Q: A glutamine on one of the target's strands hydrogen-bonds to the backbone of three binder residues. What are these proteins?

A: The target is a DUF1330 domain-containing protein from Cyanophyceae, and the binder is a nanobody. All structures and effects on binding here are computed, not measured.

Q: I have the sequences, numbered sequentially along each chain.

Target: MSTIMITVGNLAENGAESLERYAQGVIPLLEQAGVKILGRYQGIEALVGEHPFDLVAVMEFPSLEAMKQFLASDAYGAMIPDRERAFKYLRTFACNTL

Starting binder: QVQLVESGGGSVQAGGSLRLSCAASGVTLSRSLSGWFRQAPGKQREFVAAILGIVGKTYYADSVKGRFTITRDNAKNTMYLQMDSLKPEDTAVYYCNALDLPPKAPVPSYWGQGTQVTVSS

Predicted structure:
Amino acid sequence: MSTIMITVGNLAENGAESLERYAQGVIPLLEQAGVKILGRYQGIEALVGEHPFDLVAVMEFPSLEAMKQFLASDAYGAMIPDRERAFKYLRTFACNTL
Amino acid sequence: QVQLVESGGGSVQAGGSLRLSCAASGVTLSRSLSGWFRQAPGKQREFVAAILGIVGKTYYADSVKGRFTITRDNAKNTMYLQMDSLKPEDTAVYYCNALDLPPKAPVPSYWGQGTQVTVSS
């Protein structure tokens, strides 16, 4: 059963360089894991609540197990320092289609 | 094919101003995280300023905040860096960069050739 990953984030003020490195490193890893990128979106404004986001990504993994294995992998782990420098706020959610 | 072409570099005395331009073709700046980096001799390349997507949210390195302003003209697919109150430590080669953010495809990164900015005391 495929599983949807939804990621929302705000860039750190000095995060552009680290985001470039993170994106270059992570996208090939996602492709190797059989991940389908369903969409990328720029946040415009918060309509309900007070927490806008700069970027939103929606991706499809083959399964929840595959998603957890990807996040726990050594290859992804090597990208975490760039992720932490790139984003002042980042949340990633595993979701089922209803 | 993608090209990013910088212009507007030159020499100026401390306290002066310069405006850099980056004309893009083959990539749409309004769908990118795009901006400016700089590299002084013997130093690592460092981030200067960026502008994100059609909304145009801007980001600045602490060292330039309040002195530099990034803007973009979407009709010309060109971004600008207005550099005011220049200091000798701003001396560097300035590079424009575009990280293209297509909705369903890889995220390529493109770089210009660089333009020299020299600030003398």
């Amino acid at each position: 059963m495929s599983t949807i990953m939804i990621t929302v984030g705000n860039l750190a003020e000095n995060g552009a360089e680290s985001l470039e490195r993170y994106a270059q490193g992570v996208i090939p890893l996602l492709e190797q894991a059989g991940v389908k990128i369903l969409g990328r979106y720029q946040g415009i404004e918060a309509l309900v609540g007070e927490h806008p986001f700069d970027l939103v990504a929606v991706m499809e993994f083959p399964s929840l197990e595959a998603m957890k294995q990807f996040l726990a992998s050594d290859a992804y782990g090597a990208m975490i320092p760039d992720r932490e420098r790139a984003f002042k706020y980042l949340r990633t959610f595993a979701c089922n289609t209803l | 094919q993608v090209q990013l072409v910088e212009s507007g570099g030159g020499s100026v005395q401390a306290g002066g101003s310069l405006r850099l331009s980056c004309a893009a073709s083959g990539v749409t700046l309004s769908r990118s995280l795009s901006g400016w980096f700089r590299q002084a001799p013997g130093k690592q390349r460092e981030f200067v300023a960026a502008i994100l997507g059609i909304v145009g949210k801007t980001y600045y390195a602490d060292s330039v905040k309040g002195r530099f302003t990034i803007t973009r003209d979407n009709a010309k697919n060109t971004m600008y860096l207005q550099m005011d109150s220049l200091k000798p430590e701003d001396t560097a080669v300035y590079y424009c960069n575009a990280l293209d953010l297509p909705p369903k495809a890889p995220v390529p990164s493109y770089w210009g050739q660089g333009t020299q900015v020299t600030v003398s005391s």

Changed residues are the binder's, and those they touch are the target's. Would the binder be predicted to bind better or worse after leucine 99 to alanine and proline 108 to glycine? In CDR3, Leu99 rests against Leu19 and Glu20 on a helix, and Pro108 grazes Gln24.

A: Far worse, apparently, with no reliable pose. Alanine may leave a gap, and glycine may loosen the loop.

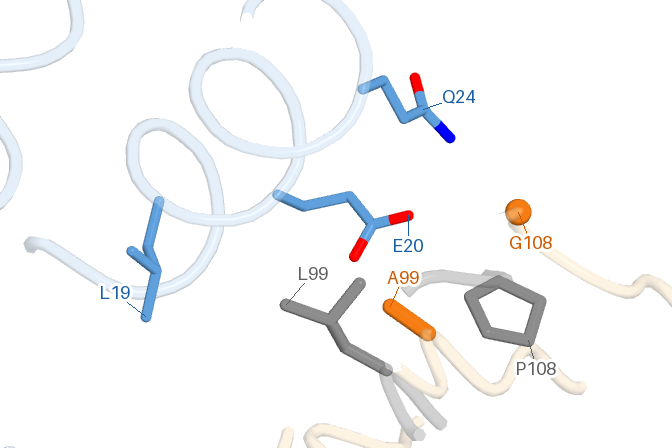
Leucine 99 to alanine and proline 108 to glycine near Leu19, Glu20 and Gln24, with old side chains gray, new ones orange and target residues blue. The close-ups each come from a single predicted structure, whose polar contacts are dashed; the discussion ignores those that don't recur across predictions.

Q: True or false: leucine 99 to valine with alanine 105 to tyrosine weakens predicted binding. Ala105's backbone bonds to Arg40.

A: True, greatly, and the pose is uncertain. Valine may be too short for the helix, or tyrosine too bulky.

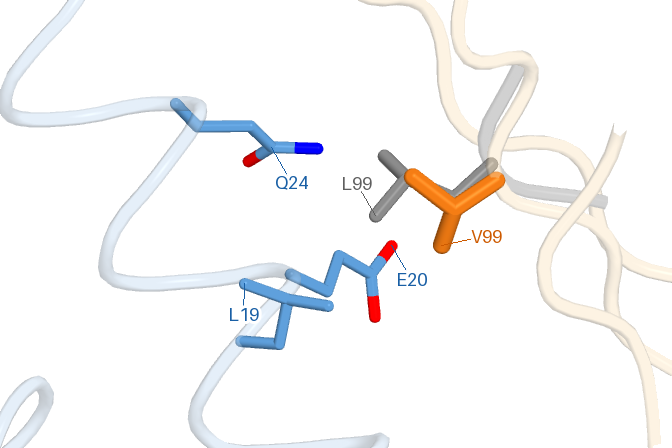
Leucine 99 to valine near Leu19, Glu20 and Gln24.

Q: What is expected of leucine 99 to phenylalanine, proline 102 to asparagine, proline 103 to serine and alanine 105 to glutamate? The last three positions bond to Arg40 through their backbones.

A: Likely impaired binding. Phe99 reaches Ala23, but those bonds disappear, as does binder Lys104's contact with Leu38. The prolines may have held the loop in shape.

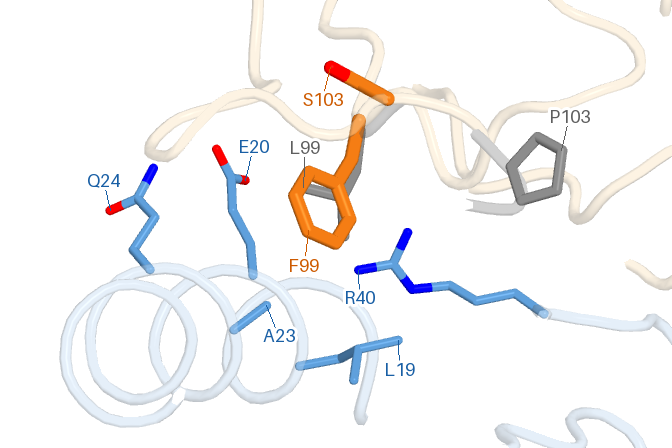
Leucine 99 to phenylalanine and proline 103 to serine near Ala23 and Arg40.

Q: True or false: glycine 53 to phenylalanine, valine 55 to isoleucine, leucine 101 to aspartate and serine 109 to alanine would favor binding. In CDR2, Gly53 skims Gln42, and Val55 contacts Gln42 and Ile44. Leu101 brushes Arg40 and Leu55, and Ser109 bonds to Glu20.

A: False; predicted binding falls sharply, with no dependable pose. Crowding near Gln42 is one possible cause.

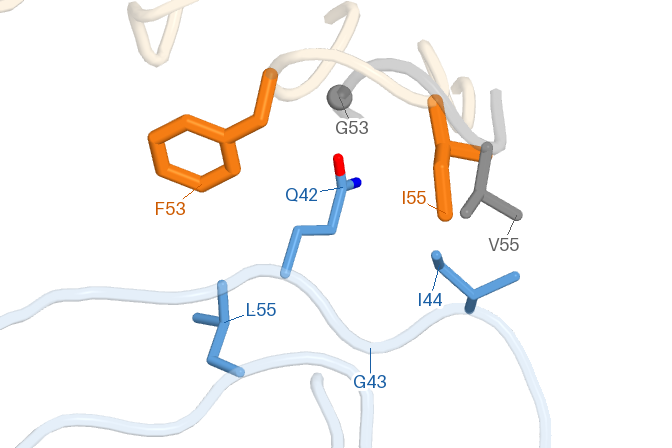
Valine 55 to isoleucine and glycine 53 to phenylalanine near Gln42 and Ile44.

Q: Rate leucine 52 to isoleucine, isoleucine 54 to tyrosine, glycine 56 to aspartate and serine 109 to phenylalanine: helps, hurts or neutral? Leu52 and Ile54 make backbone bonds to Gln42, which Gly56 skims, and Leu52 also touches Leu55.

A: Hurts badly in the prediction, leaving no trustworthy pose. The CDR2 turn may not tolerate so much reshaping.

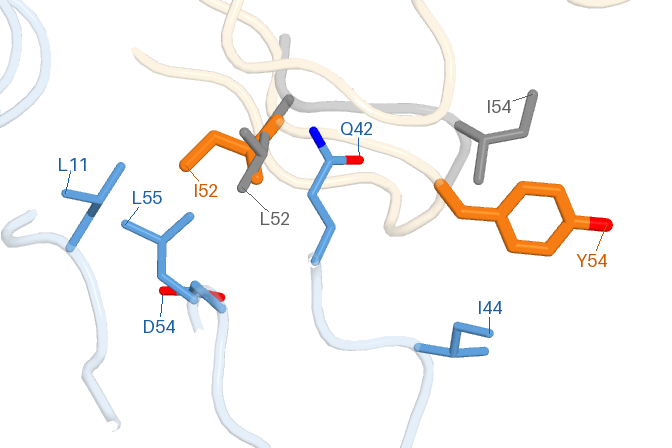
Leucine 52 to isoleucine and isoleucine 54 to tyrosine near Gln42 and Leu55.

Q: Better or worse after threonine 58 to tyrosine, tyrosine 59 to phenylalanine, proline 103 to tryptophan and lysine 104 to valine? Thr58 grazes Glu13, while Tyr59 touches Leu11 and Glu13 and bonds to Asp54. Pro103 and Lys104 meet Arg40 and Leu38.

A: Predicted to be far worse, with the pose unresolved. Phenylalanine lacks a hydroxyl to offer Asp54, though any of the four could be responsible.

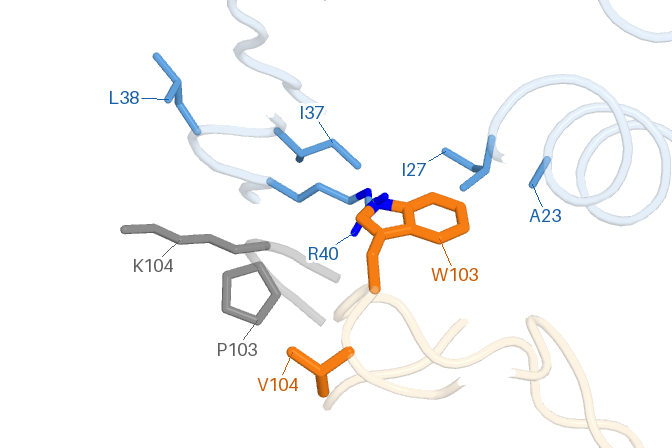
Proline 103 to tryptophan and lysine 104 to valine near Leu38 and Arg40, laid onto the earlier pose.

Q: True or false: isoleucine 54 to leucine with serine 109 to arginine, at the Gln42 and Glu20 contacts, makes a weaker binder.

A: True, much weaker as modelled, with no convincing pose. Arginine might be expected to suit Glu20, and the contacts don't explain the loss.

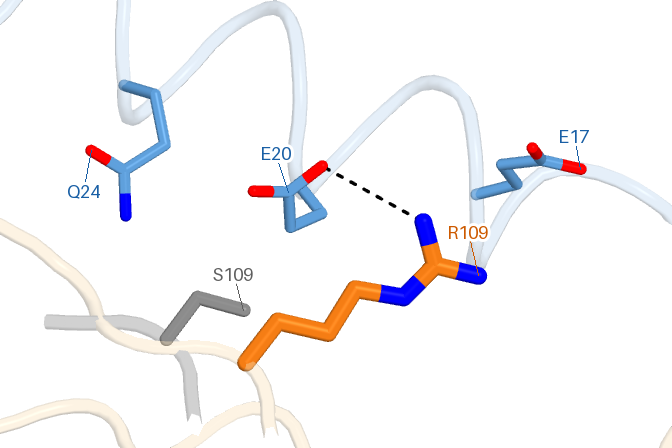
Serine 109 to arginine near Glu17, Glu20 and Gln24.

Q: What is expected of leucine 99 to phenylalanine with leucine 101 to methionine? The leucines lie against the helix and beside Arg40, respectively.

A: Likely improved binding, making this the best design so far. Phe99 covers Glu20 and Ala23, Met101's backbone bonds to Arg40, and binder Arg45 pairs with Glu17, although positions 103 to 105 lose their strand contacts. The ring may fill the helix surface better.

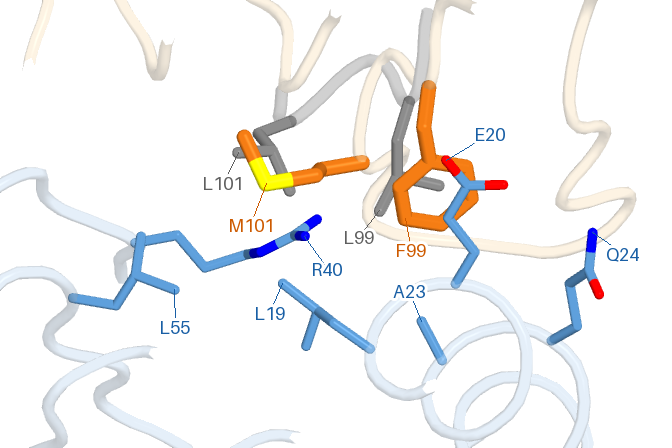
Leucine 99 to phenylalanine and leucine 101 to methionine near Glu20, Ala23 and Arg40.

Q: True or false: against that design, lysine 104 to arginine with serine 109 to leucine would favor binding. Lys104 now grazes Ile27 and Glu31, and Ser109 bonds to Glu20.

A: False; predicted binding hardly shifts, so neither is kept. Arg104 forms a salt bridge with Glu31, and Leu109 lies against Glu20 and Gln24, perhaps just offsetting the lost hydrogen bond.

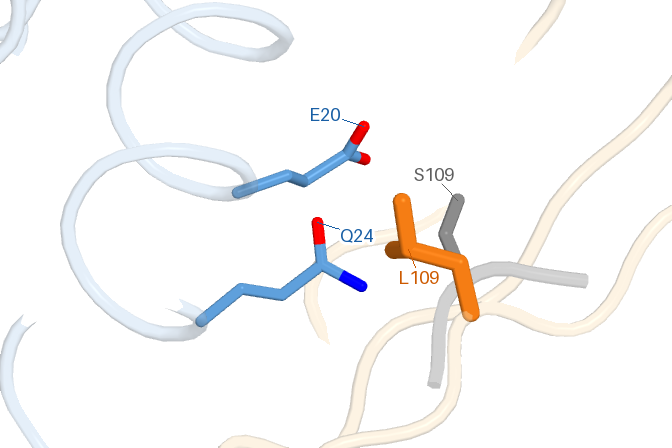
Serine 109 to leucine near Glu20 and Gln24.

Q: Rate lysine 104 to arginine with proline 108 to lysine. Both old residues touch the target only lightly.

A: Helps, by prediction, and both carry forward. Arg104 lies on Leu38 and bonds to its backbone, binder Pro103 and Ala105 regain Arg40, and binder Pro106 meets Ile27. Lys108 makes no lasting contact, but may let the loop settle onto the strand.

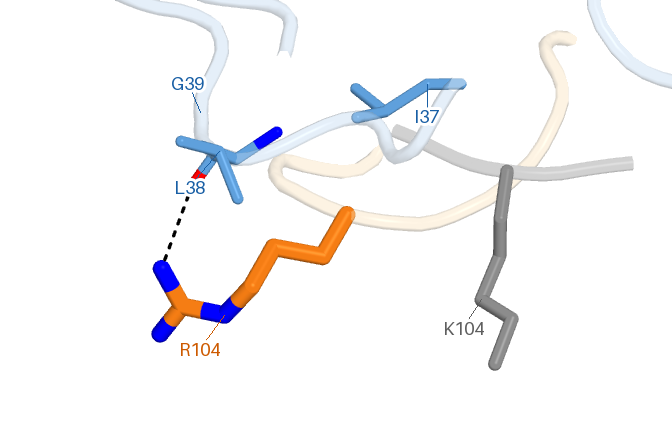
Lysine 104 to arginine near Ile37, Leu38 and Gly39, with the old binder laid onto the new pose.

Q: Better or worse after valine 55 to glycine and phenylalanine 99 to leucine? Val55 contacts Gln42 and Ile44, and Phe99 spans Glu20, Ala23 and Gln24.

A: Worse, in the model. Gly55 keeps the backbone bond but loses the side-chain packing, and Leu99 touches Leu19 and Ala23. Both smaller residues probably cover less surface.

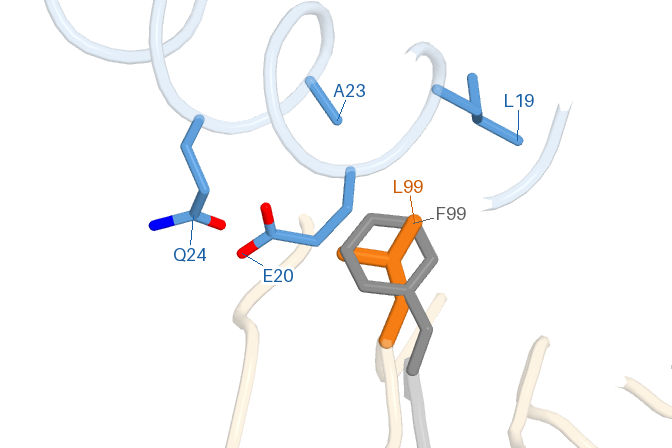
Phenylalanine 99 to leucine near Leu19, Glu20, Ala23 and Gln24.

Q: True or false: phenylalanine 99 to valine with arginine 104 to glycine, at the helix and Leu38 contacts, weakens binding.

A: True, and the predicted loss is large. Val99 reaches only Glu20, Gly104 just brushes Ile37, and binder Pro103 loses its bond to Arg40. CDR3 seems to slacken against both helix and strand.

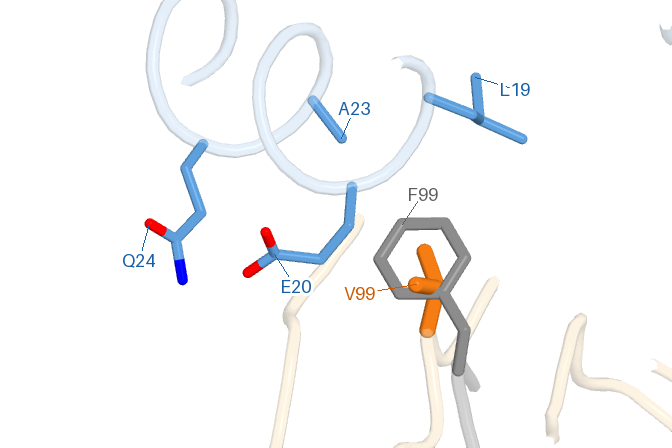
Phenylalanine 99 to valine near Glu20, Ala23 and Gln24.

Q: What is expected of isoleucine 54 to histidine, asparagine 97 to lysine, methionine 101 to aspartate and serine 109 to arginine? Ile54 bonds to Gln42, Met101 now brushes Arg40 and Leu55, and Asn97 and Ser109 border Glu20.

A: Likely severely impaired binding, with no reliable pose. The new charges look complementary to Arg40 and Glu20, but burying them may be costly.

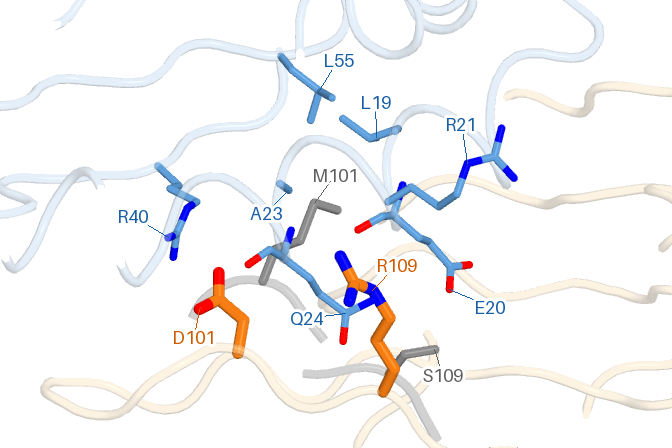
Serine 109 to arginine and methionine 101 to aspartate near Glu20, Arg40 and Leu55, laid onto the earlier pose.

Q: True or false: serine 32 to threonine, isoleucine 54 to alanine, proline 103 to glutamine and serine 109 to leucine would favor binding. Ser32 has no stable contact, and the others bond to Gln42, Arg40 and Glu20, respectively.

A: True, as predicted, and this becomes the best design so far. Gln103 pairs backbone to backbone with both Gly39 and Arg40, plausibly because it has the amide hydrogen that proline lacks. Ala54 keeps its bond, Leu109 covers Glu20 and Gln24, and Thr32 stays clear. No single change can take the credit.

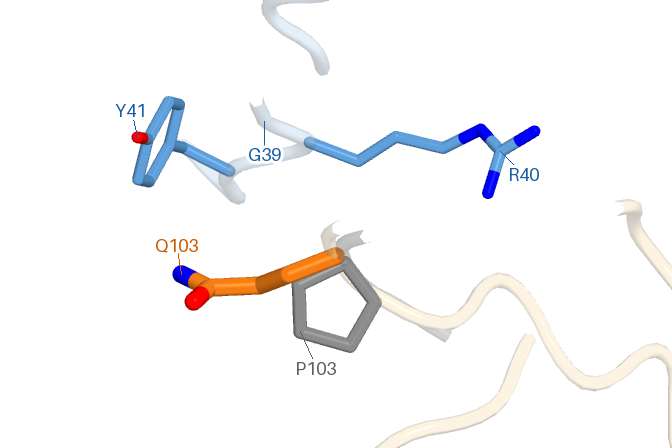
Proline 103 to glutamine near Gly39, Arg40 and Tyr41.

Q: Rate leucine 33 to phenylalanine, glycine 56 to tyrosine, lysine 57 to tyrosine and glutamine 103 to proline. Leu33 touches Leu11 and Ala16, Gly56 skims Gln42, Lys57 forms a salt bridge with Asp54, and Gln103 pairs with the strand.

A: Hurts greatly in the model, and no pose is dependable. The salt bridge and an amide hydrogen are removed, and three rings may crowd the interface.

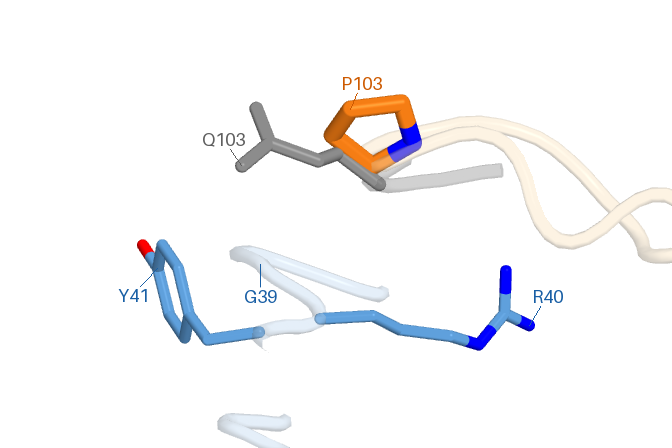
Glutamine 103 to proline near Gly39 and Arg40.

Q: Better or worse after glycine 53 to arginine and lysine 57 to arginine? Gly53 grazes Gln42, and Lys57 pairs with Asp54, close to the target's Lys88.

A: Far worse, it is predicted, with an uncertain pose. Position 57 stays positive, so bulk at 53 is the likelier suspect, as with phenylalanine earlier, though it never changes alone.

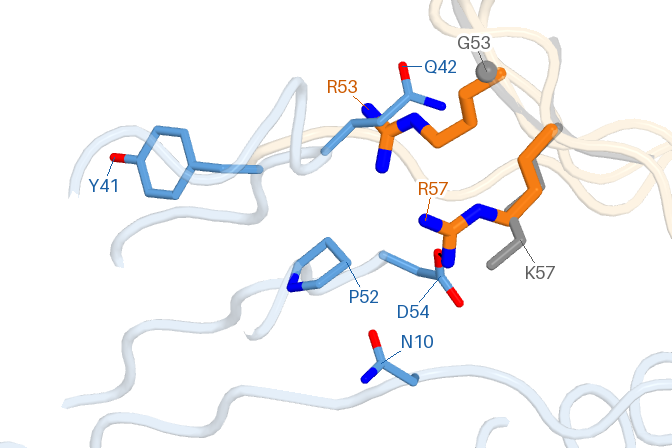
Lysine 57 to arginine and glycine 53 to arginine near Gln42 and Asp54.

Q: True or false: methionine 101 to phenylalanine, arginine 104 to lysine, proline 106 to glycine and leucine 109 to serine weaken binding. The old residues lie by Arg40, Leu38, Ile27 and Glu20, respectively.

A: True, by prediction. Phe101 presses on Arg40 and Leu55, Lys104 touches Leu38 without the hydrogen bond, and Ser109 bonds to Glu20. Gly106 scarcely reaches Ile27, and binder Gln103 loses its bond to Gly39, suggesting a looser loop.

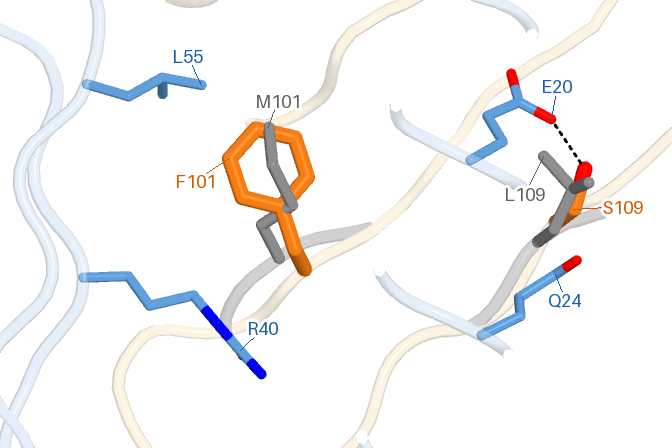
Leucine 109 to serine and methionine 101 to phenylalanine near Glu20, Gln24, Arg40 and Leu55.

Q: Which design is best overall?

A: The one with Thr32, Ala54, Phe99, Met101, Gln103, Arg104, Lys108 and Leu109. Its modelled interface is confident, and it is predicted to bind far better than the start.

Final binder: QVQLVESGGGSVQAGGSLRLSCAASGVTLSRTLSGWFRQAPGKQREFVAAILGAVGKTYYADSVKGRFTITRDNAKNTMYLQMDSLKPEDTAVYYCNAFDMPQRAPVKLYWGQGTQVTVSS

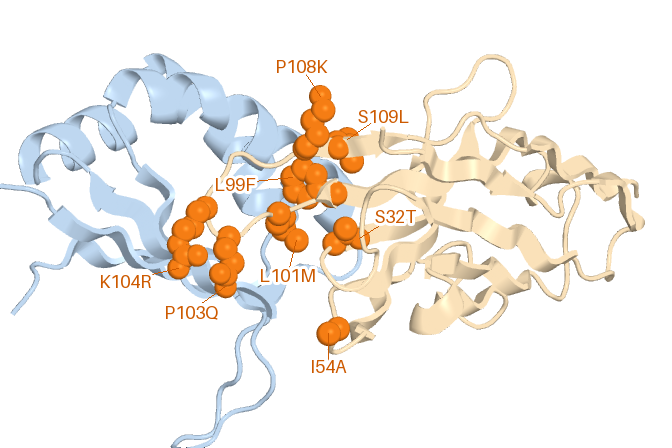
The final complex, with the target pale blue, the binder pale orange and changed side chains as orange spheres.

Q: What does this target want from a binder?

A: The predictions favor nonpolar cover on the helix from Glu20 to Ile27, supplied by the binder's Phe99, Pro106, Val107 and Leu109. Along the strand from Leu38 to Arg40, they favor backbone bonds from binder positions 102, 103 and 105, with a free amide hydrogen at 103 and arginine at 104. They also favor a compact CDR2 turn around Gln42, with the binder's Lys57 and Tyr59 facing Asp54 and Leu33 against Leu11 and Ala16.

They disfavor variants with small residues at 99, larger ones replacing Gly53 or Gly56, aspartate at 101 or arginine at 109. Each of these appears only alongside other changes, so its individual role remains an inference.